A Minibinder Against Mannose-6-Phosphate Isomerase

Our target was a bacterial mannose-6-phosphate isomerase, or possibly one domain of it: MTHPINIDEKFSKFSEHWRPKIVAQLNGQDFKLAKIKGEYPFHAHQGEDEMFFCWKGEFILDFEAGESVPVKAGECIVVPKGIRHRPRADEECHIFLIEPQGVKNNGDAVVDAVYDAPMGEWV

Our starting binder had 68 residues: GPDPLDRLDPAERRRGLALLARYLREVREAAARGIAEARKAVFYRRLQELSIDDQRYFIIALEAYRRQ

Computed backbone of the complex, before any changes:
Amino acid sequence: MTHPINIDEKFSKFSEHWRPKIVAQLNGQDFKLAKIKGEYPFHAHQGEDEMFFCWKGEFILDFEAGESVPVKAGECIVVPKGIRHRPRADEECHIFLIEPQGVKNNGDAVVDAVYDAPMGEWV
Amino acid sequence: GPDPLDRLDPAERRRGLALLARYLREVREAAARGIAEARKAVFYRRLQELSIDDQRYFIIALEAYRRQ
């Protein structure tokens, strides 16, 4: 029997920043939770679009093309594949990430080890 | 380094460049009307109005333009 997933309860179970946790999978997509604070490195995902959904707080999505987009709680934005971007947040922000399961193209975007969290972790 | 337009095929490049030309014109028009942060305001409108594919073409063309 499938039980409801309580998002705030799941967020209460971890404190790491930049370390996404899977809470559900649907139609080949991972639904991940992440806590973010500070600046992530600019990166691109060549093989997939990625949705950022702001659950609590706010963050800014920087595009290497030079514009920055604020994303507030209750808002989402999709980054098209191949587009260089970085999320940043002055204060801890809780987000969803929605992206395909098991896509190795994430590994082609080399990031610092601090930001290259294990991408298969559940919470 | 590599030209961002190399990520697009010829049809995609033409569409991205057309979307870029519209963006640049709209930025000039907004600035002439005294709109603060005209580049940012027009960029946000593009994201709200374009399909995901057109966003990709447009943003890649904008990257290429700004690296010149």

The site was a stretch of the target's strands and loops. It offered the hydrophobic side chains of Phe63, Ala65, Val69, Ile77, Val78, Pro80 and Ile83, along with the charges of Asp49, Glu67 and Lys81. The binder met it mainly through its second and third helices. Every structure, and every verdict on binding, came from computation rather than measurement.

Round one made the mutation Y44W in the binder's second helix. Tyr44 had rested against the target's Val69 and hydrogen-bonded to the backbone of its Ser68. The variant was likely on par with the starting design, which was kept. Tryptophan lost the hydrogen bond but held on to Val69, and the binder's Lys40 gained contact with the target's Glu67, so that bond seemed replaceable.

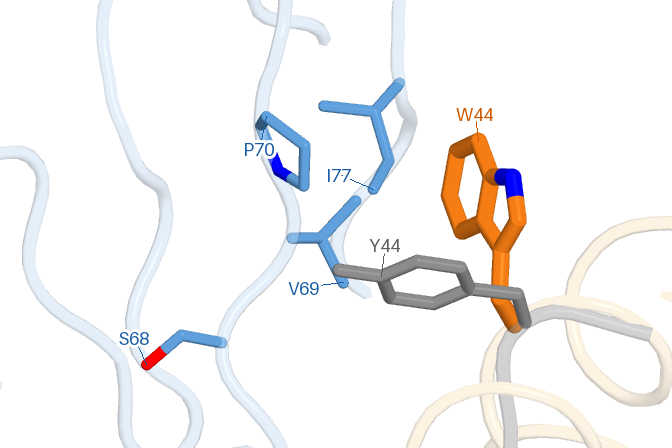
Y44W, with the old side chain in gray, the new one in orange, and the target's Ser68, Val69, Pro70 and Ile77 in blue. Throughout, dashed lines are the polar contacts of just the one model drawn; the text follows the consensus of the predictions, so the two can differ.

Round two, Y44N, exchanged the same tyrosine for a small amide. The predicted outcome was a large loss of affinity. The binder could no longer be placed reliably, perhaps because this version of the interface depended on covering the target's Val69.

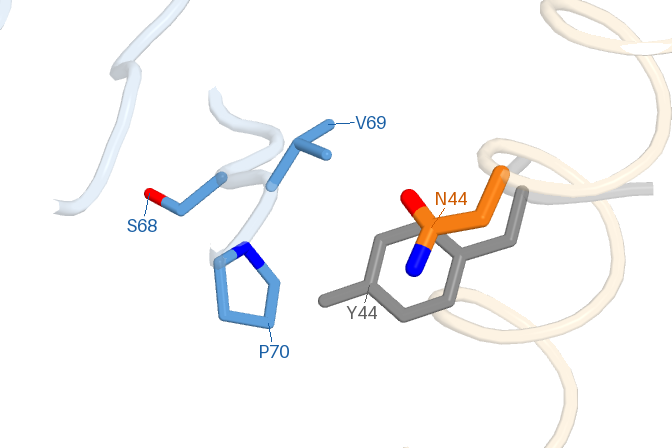
Y44N beside the target's Ser68, Val69 and Pro70.

Round three, Y44G, removed that side chain altogether. As a binder, it likely ranked far below the starting design. Its position was again uncertain, and glycine may have both uncovered the target's Val69 and loosened the helix.

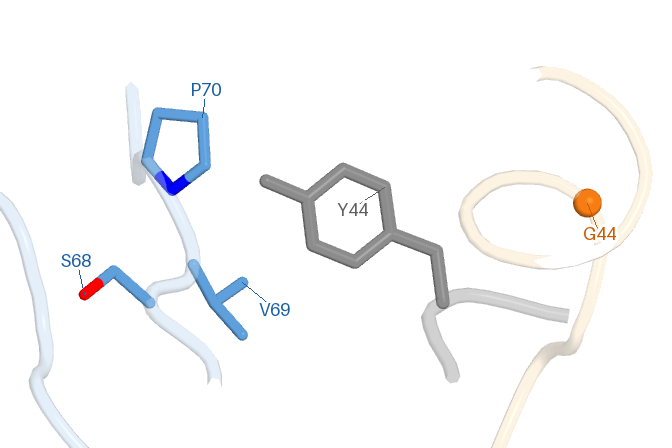
Y44G, laid onto the earlier pose, near the target's Ser68, Val69 and Pro70.

Round four, F43Y, added a hydroxyl to a ring that lay against the target's Phe63, Glu67 and Val69. The variant was predicted to bind worse. No clear arrangement emerged, though burying a hydroxyl without a partner would be a plausible cost.

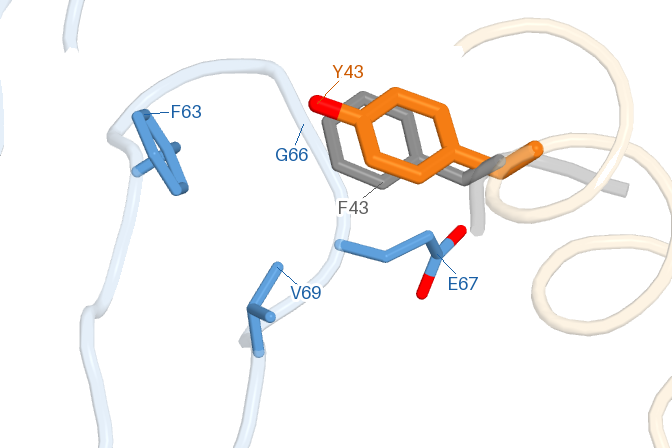
F43Y among the target's Phe63, Gly66, Glu67 and Val69.

Round five paired L62P with R67G in the third helix, where Leu62 touched the target's Ala65 and Arg67 grazed its Glu64. This was likely a far poorer binder, with no dependable placement. Proline and glycine both tend to destabilize helices, so either could have been responsible.

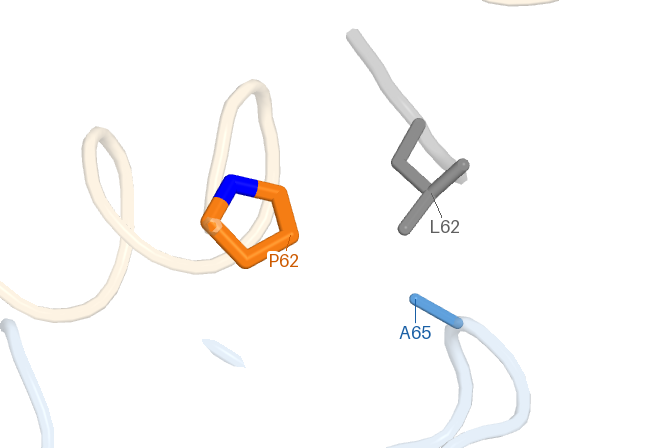
L62P, laid onto the earlier pose, beside the target's Ala65.

Round six combined L62R and E63P, replacing two residues that leaned on the target's Ala65. The prediction was a loss of affinity. The complex was poorly defined; proline may have distorted the helix, but its effect could not be separated from the arginine's.

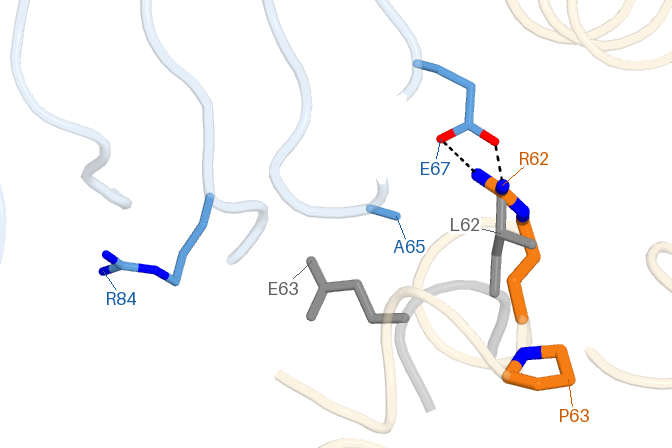
L62R and E63P near the target's Ala65, Glu67 and Arg84.

Round seven made Y44R and R67A, changing the tyrosine on the target's Ser68 and Val69 and the arginine near its Glu64. The pair likely ranked far below the starting design. There was no trustworthy structure to explain why.

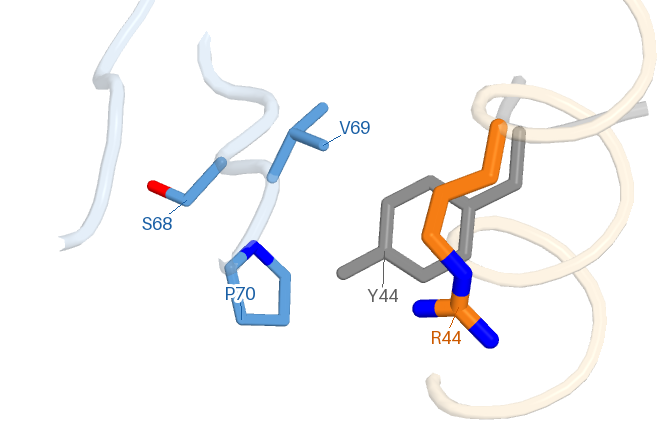
Y44R beside the target's Ser68, Val69 and Pro70.

Round eight, I60Q, put a polar side chain where isoleucine had met the target's Ile83. Binding was expected to be much worse. The binder found no convincing position, and the isoleucine may have mattered to its own packing as well as to that contact.

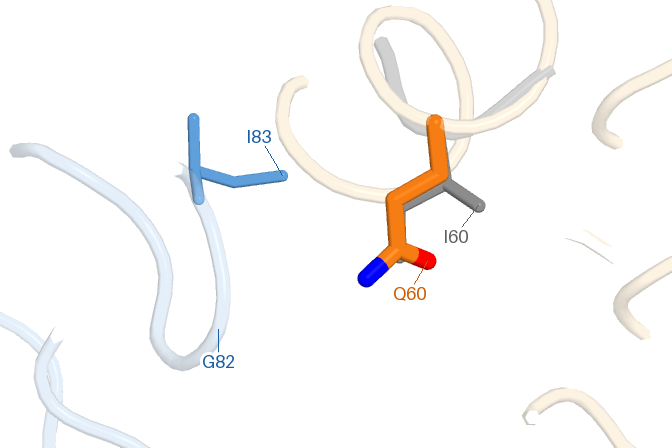
I60Q, laid onto the earlier pose, near the target's Gly82 and Ile83.

Round nine brought together Y44R, L47A and I52K. Tyr44 lay on the target's Val69, Leu47 brushed the target's Phe63, Val69 and Ile77, and Ile52 sat on its Val78 and Pro80. The result was likely a much poorer binder, and its contacts were unresolved. A lysine facing hydrophobic surface was one possible cause among three.

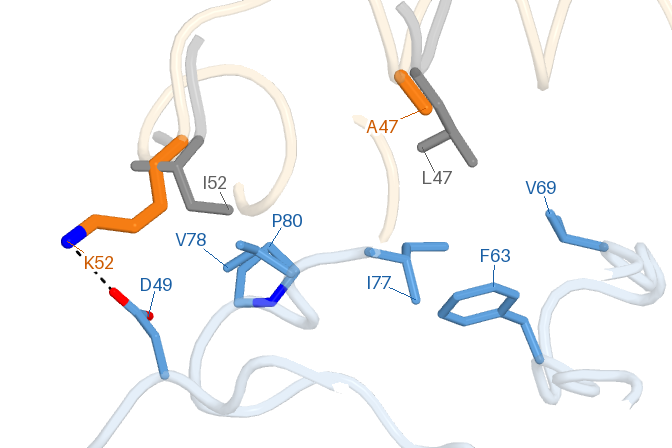
I52K and L47A with the target's Asp49, Phe63, Val69, Ile77, Val78 and Pro80.

Round ten made I52V and I59L. Ile52 had covered the target's Val78 and Pro80, and Ile59 its Ile83. The predicted outcome was a gain of affinity, and this became the best design so far. Val52 stayed on the target's Pro80, while Leu59 spanned the target's Phe63, Pro80 and Ile83. The binder's Phe43 and Arg66 both picked up the target's Gly66, although Ile60 eased away from Ile83. Leucine's different branching may have suited this hydrophobic patch, but neither mutation was tested alone.

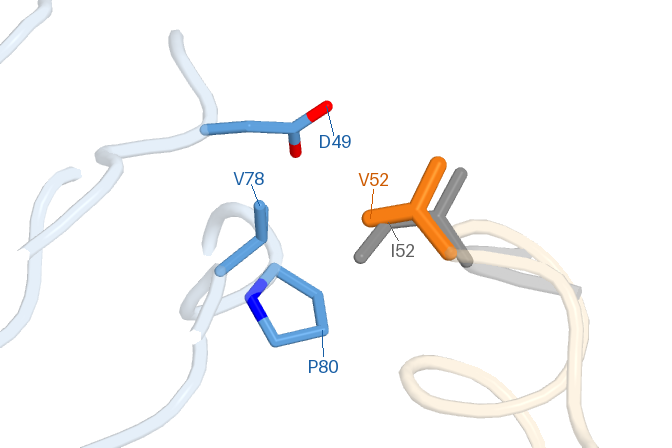
I52V beside the target's Asp49, Val78 and Pro80.

Round eleven, Q55F, replaced a glutamine that only skimmed the target's Val78 and Pro80. The variant likely ranked far above the best design so far, and it was carried forward. Phe55 settled against the target's Phe63 and Pro80, Leu59 gave up Pro80, and the binder's Leu47 moved from Phe63 to the target's Val69 and Ile77. Aromatic rings pack well against both phenylalanine and proline, so this one probably buried surface that glutamine had left underused.

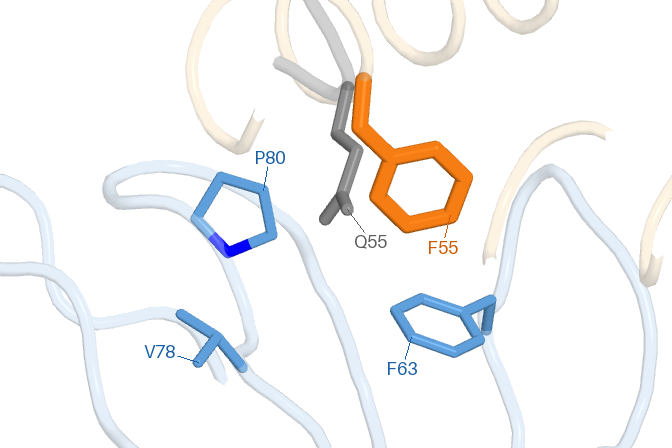
Q55F with the target's Phe63, Val78 and Pro80.

Round twelve, K40R, changed a lysine lying along the target's Glu67. The variant was predicted to bind about the same, and lysine stayed. Arginine made the same contact, suggesting that either long, positive side chain would serve.

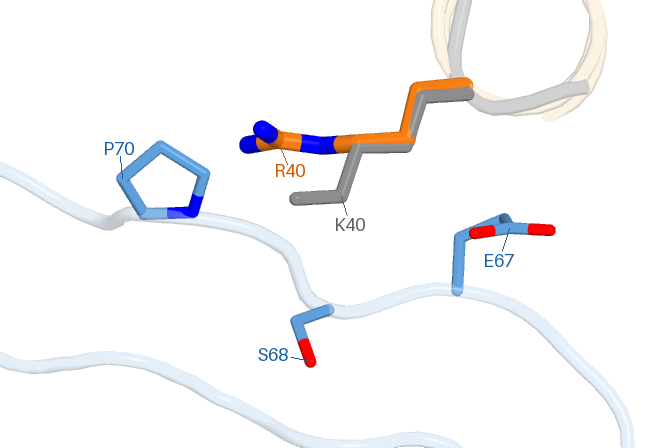
K40R near the target's Glu67, Ser68 and Pro70.

Round thirteen paired L47Y with V52E. Leu47 touched the target's Val69 and Ile77, and Val52 by then touched its Val78 and Pro80. This was likely a far poorer binder than the best design so far. Both new residues kept those partners, and the binder's Tyr44 reached the target's Pro70, but Glu52 came close to the target's Asp49. Repulsion between the two acids was a reasonable suspect, though the bulkier Tyr47 may have contributed.

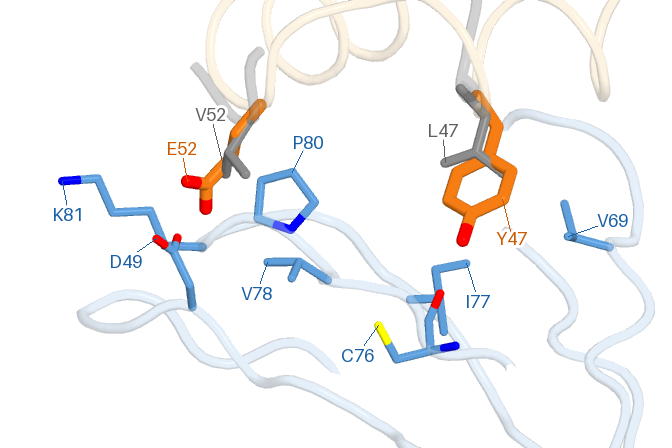
V52E and L47Y with the target's Asp49, Val69, Ile77, Val78 and Pro80.

Round fourteen made R39K and R66F. Arg39 just reached the target's Glu67, while Arg66 lay against the target's Ala65 and hydrogen-bonded to its backbone. Affinity was predicted to fall. Lys39 kept the faint contact, but Phe66 held nothing steadily. That pointed, without proof, to the loss of a hydrogen bond that a phenyl ring cannot donate.

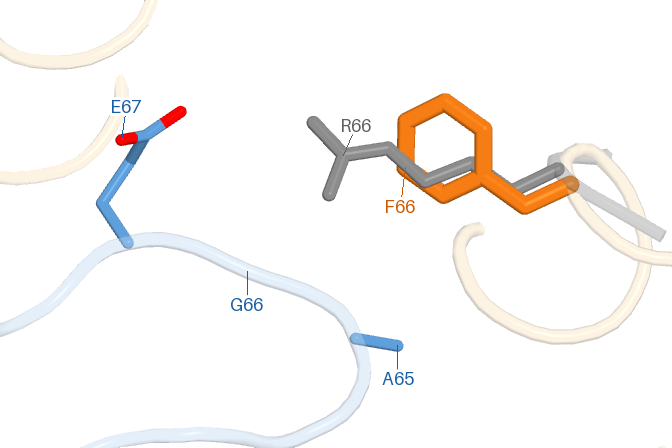
R66F beside the target's Ala65, Gly66 and Glu67.

Round fifteen combined R39K, I60M and L62M. The old residues had only light contacts, respectively with the target's Glu67, its Ile83, and its Ala65 and Gly66. The variant likely ranked far below the best design so far. Met62 pressed on Ala65, but the whole binder shifted. Its Arg7 lost a hydrogen bond to the backbone of the target's Gly82, and Lys40 and Phe43 left the target's Glu67 and Gly66, respectively. The longer methionines may have unseated it.

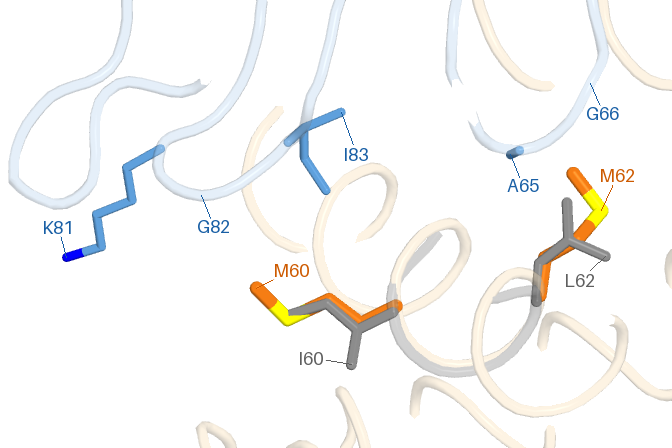
L62M and I60M with the target's Ala65, Gly66, Lys81, Gly82 and Ile83.

Round sixteen made K40Y and F43Y. Lys40 had met the target's Glu67, and Phe43 its Phe63, Gly66, Glu67 and Val69. The modelled interface bound much worse. Neither tyrosine kept a stable contact, although Val52 gained one with the target's Asp49. This agreed with round four, but losing the lysine may have added to the cost.

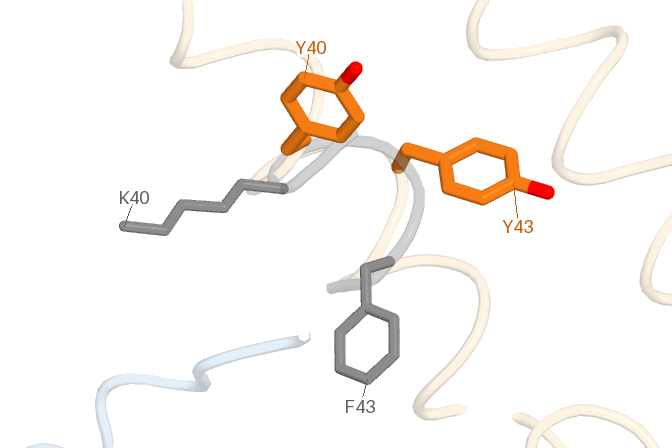
F43Y and K40Y, with the old binder laid onto the new pose and no target residue close enough to draw.

Round seventeen paired K40R with R66P, changing the residues on the target's Glu67 and Ala65, respectively. It was likely a poorer binder, even though Arg40 formed a salt bridge with Glu67. Pro66 had no lasting contact. Since K40R alone had been neutral, the proline was probably responsible, by removing a hydrogen bond or disturbing the helix.

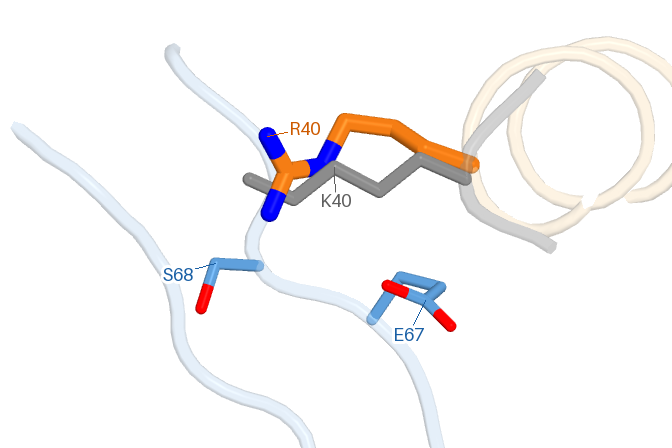
K40R beside the target's Glu67 and Ser68.

Round eighteen combined L24Q, Y44R and L47S. Leu24, in the first helix, had no regular partner on the target. Tyr44 held the target's Ser68 and Val69, and Leu47 its Val69 and Ile77. The prediction was a gain of affinity, and all three mutations were kept. Gln24 stayed off the interface, Arg44 only grazed the target's Val69 and Pro70, and Ser47 only brushed its Val69 and Ile77, so the contacts did not explain the gain. Y44R had appeared in two heavy losses, but with different companions; perhaps the remodelled third helix had made the tyrosine dispensable.

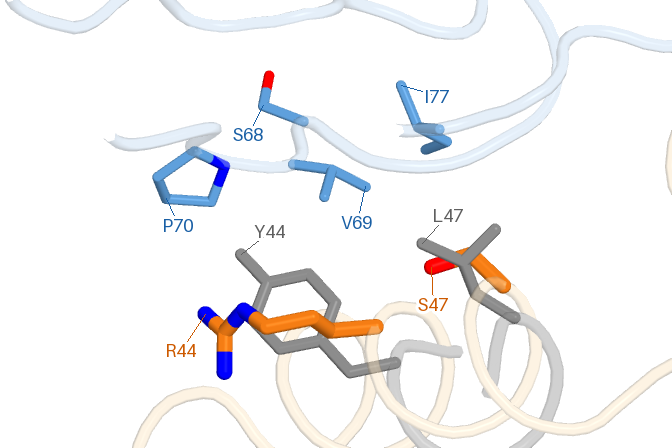
Y44R and L47S with the target's Ser68, Val69, Pro70 and Ile77.

Round nineteen, L17R, changed a first-helix leucine that made no consistent contact with the target. The variant likely ranked far below the best design so far and could not be positioned with confidence. The new charge may have disrupted the binder's own fold.

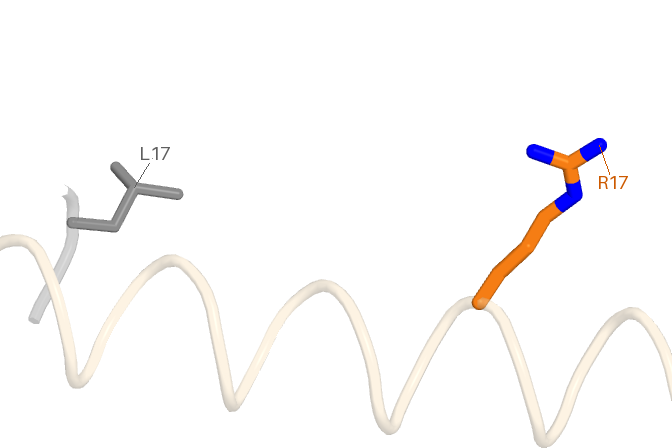
L17R, laid onto the earlier pose, with no target residue close enough to draw.

The best design overall was therefore the one from round eighteen: GPDPLDRLDPAERRRGLALLARYQREVREAAARGIAEARKAVFRRRSQELSVDDFRYFLIALEAYRRQ

It carried L24Q, Y44R, L47S, I52V, Q55F and I59L. Its interface was confidently modelled, and it was predicted to bind far better than the start.

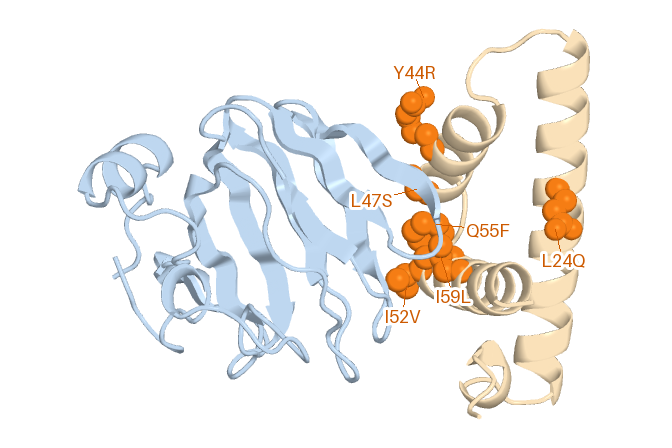
The final complex, with the target in pale blue, the binder in pale orange, and the side chains that differ from the start as orange spheres.

So what did this target want? Above all, the predictions favored hydrophobic cover for its Phe63, Pro80 and Ile83. On the binder, that meant phenylalanine at 55, the clearest single gain, supported by valine at 52 and leucine at 59, with phenylalanine rather than tyrosine at 43. Around that center they favored long, positive side chains: Arg39 and either lysine or arginine at 40 facing the target's Glu67, and Arg66 donating hydrogen bonds to the backbone of the target's Ala65 and Gly66. The binder's Arg7, Arg56 and Glu63 also made contacts, but were never tested alone.

Binder positions 44 and 47 depended on context, accepting polar residues only in one combination. The predictions argued against glutamine at 60 and arginine at 17 and, less directly, against a charge at 52, paired methionines at 60 and 62, and proline in the third helix.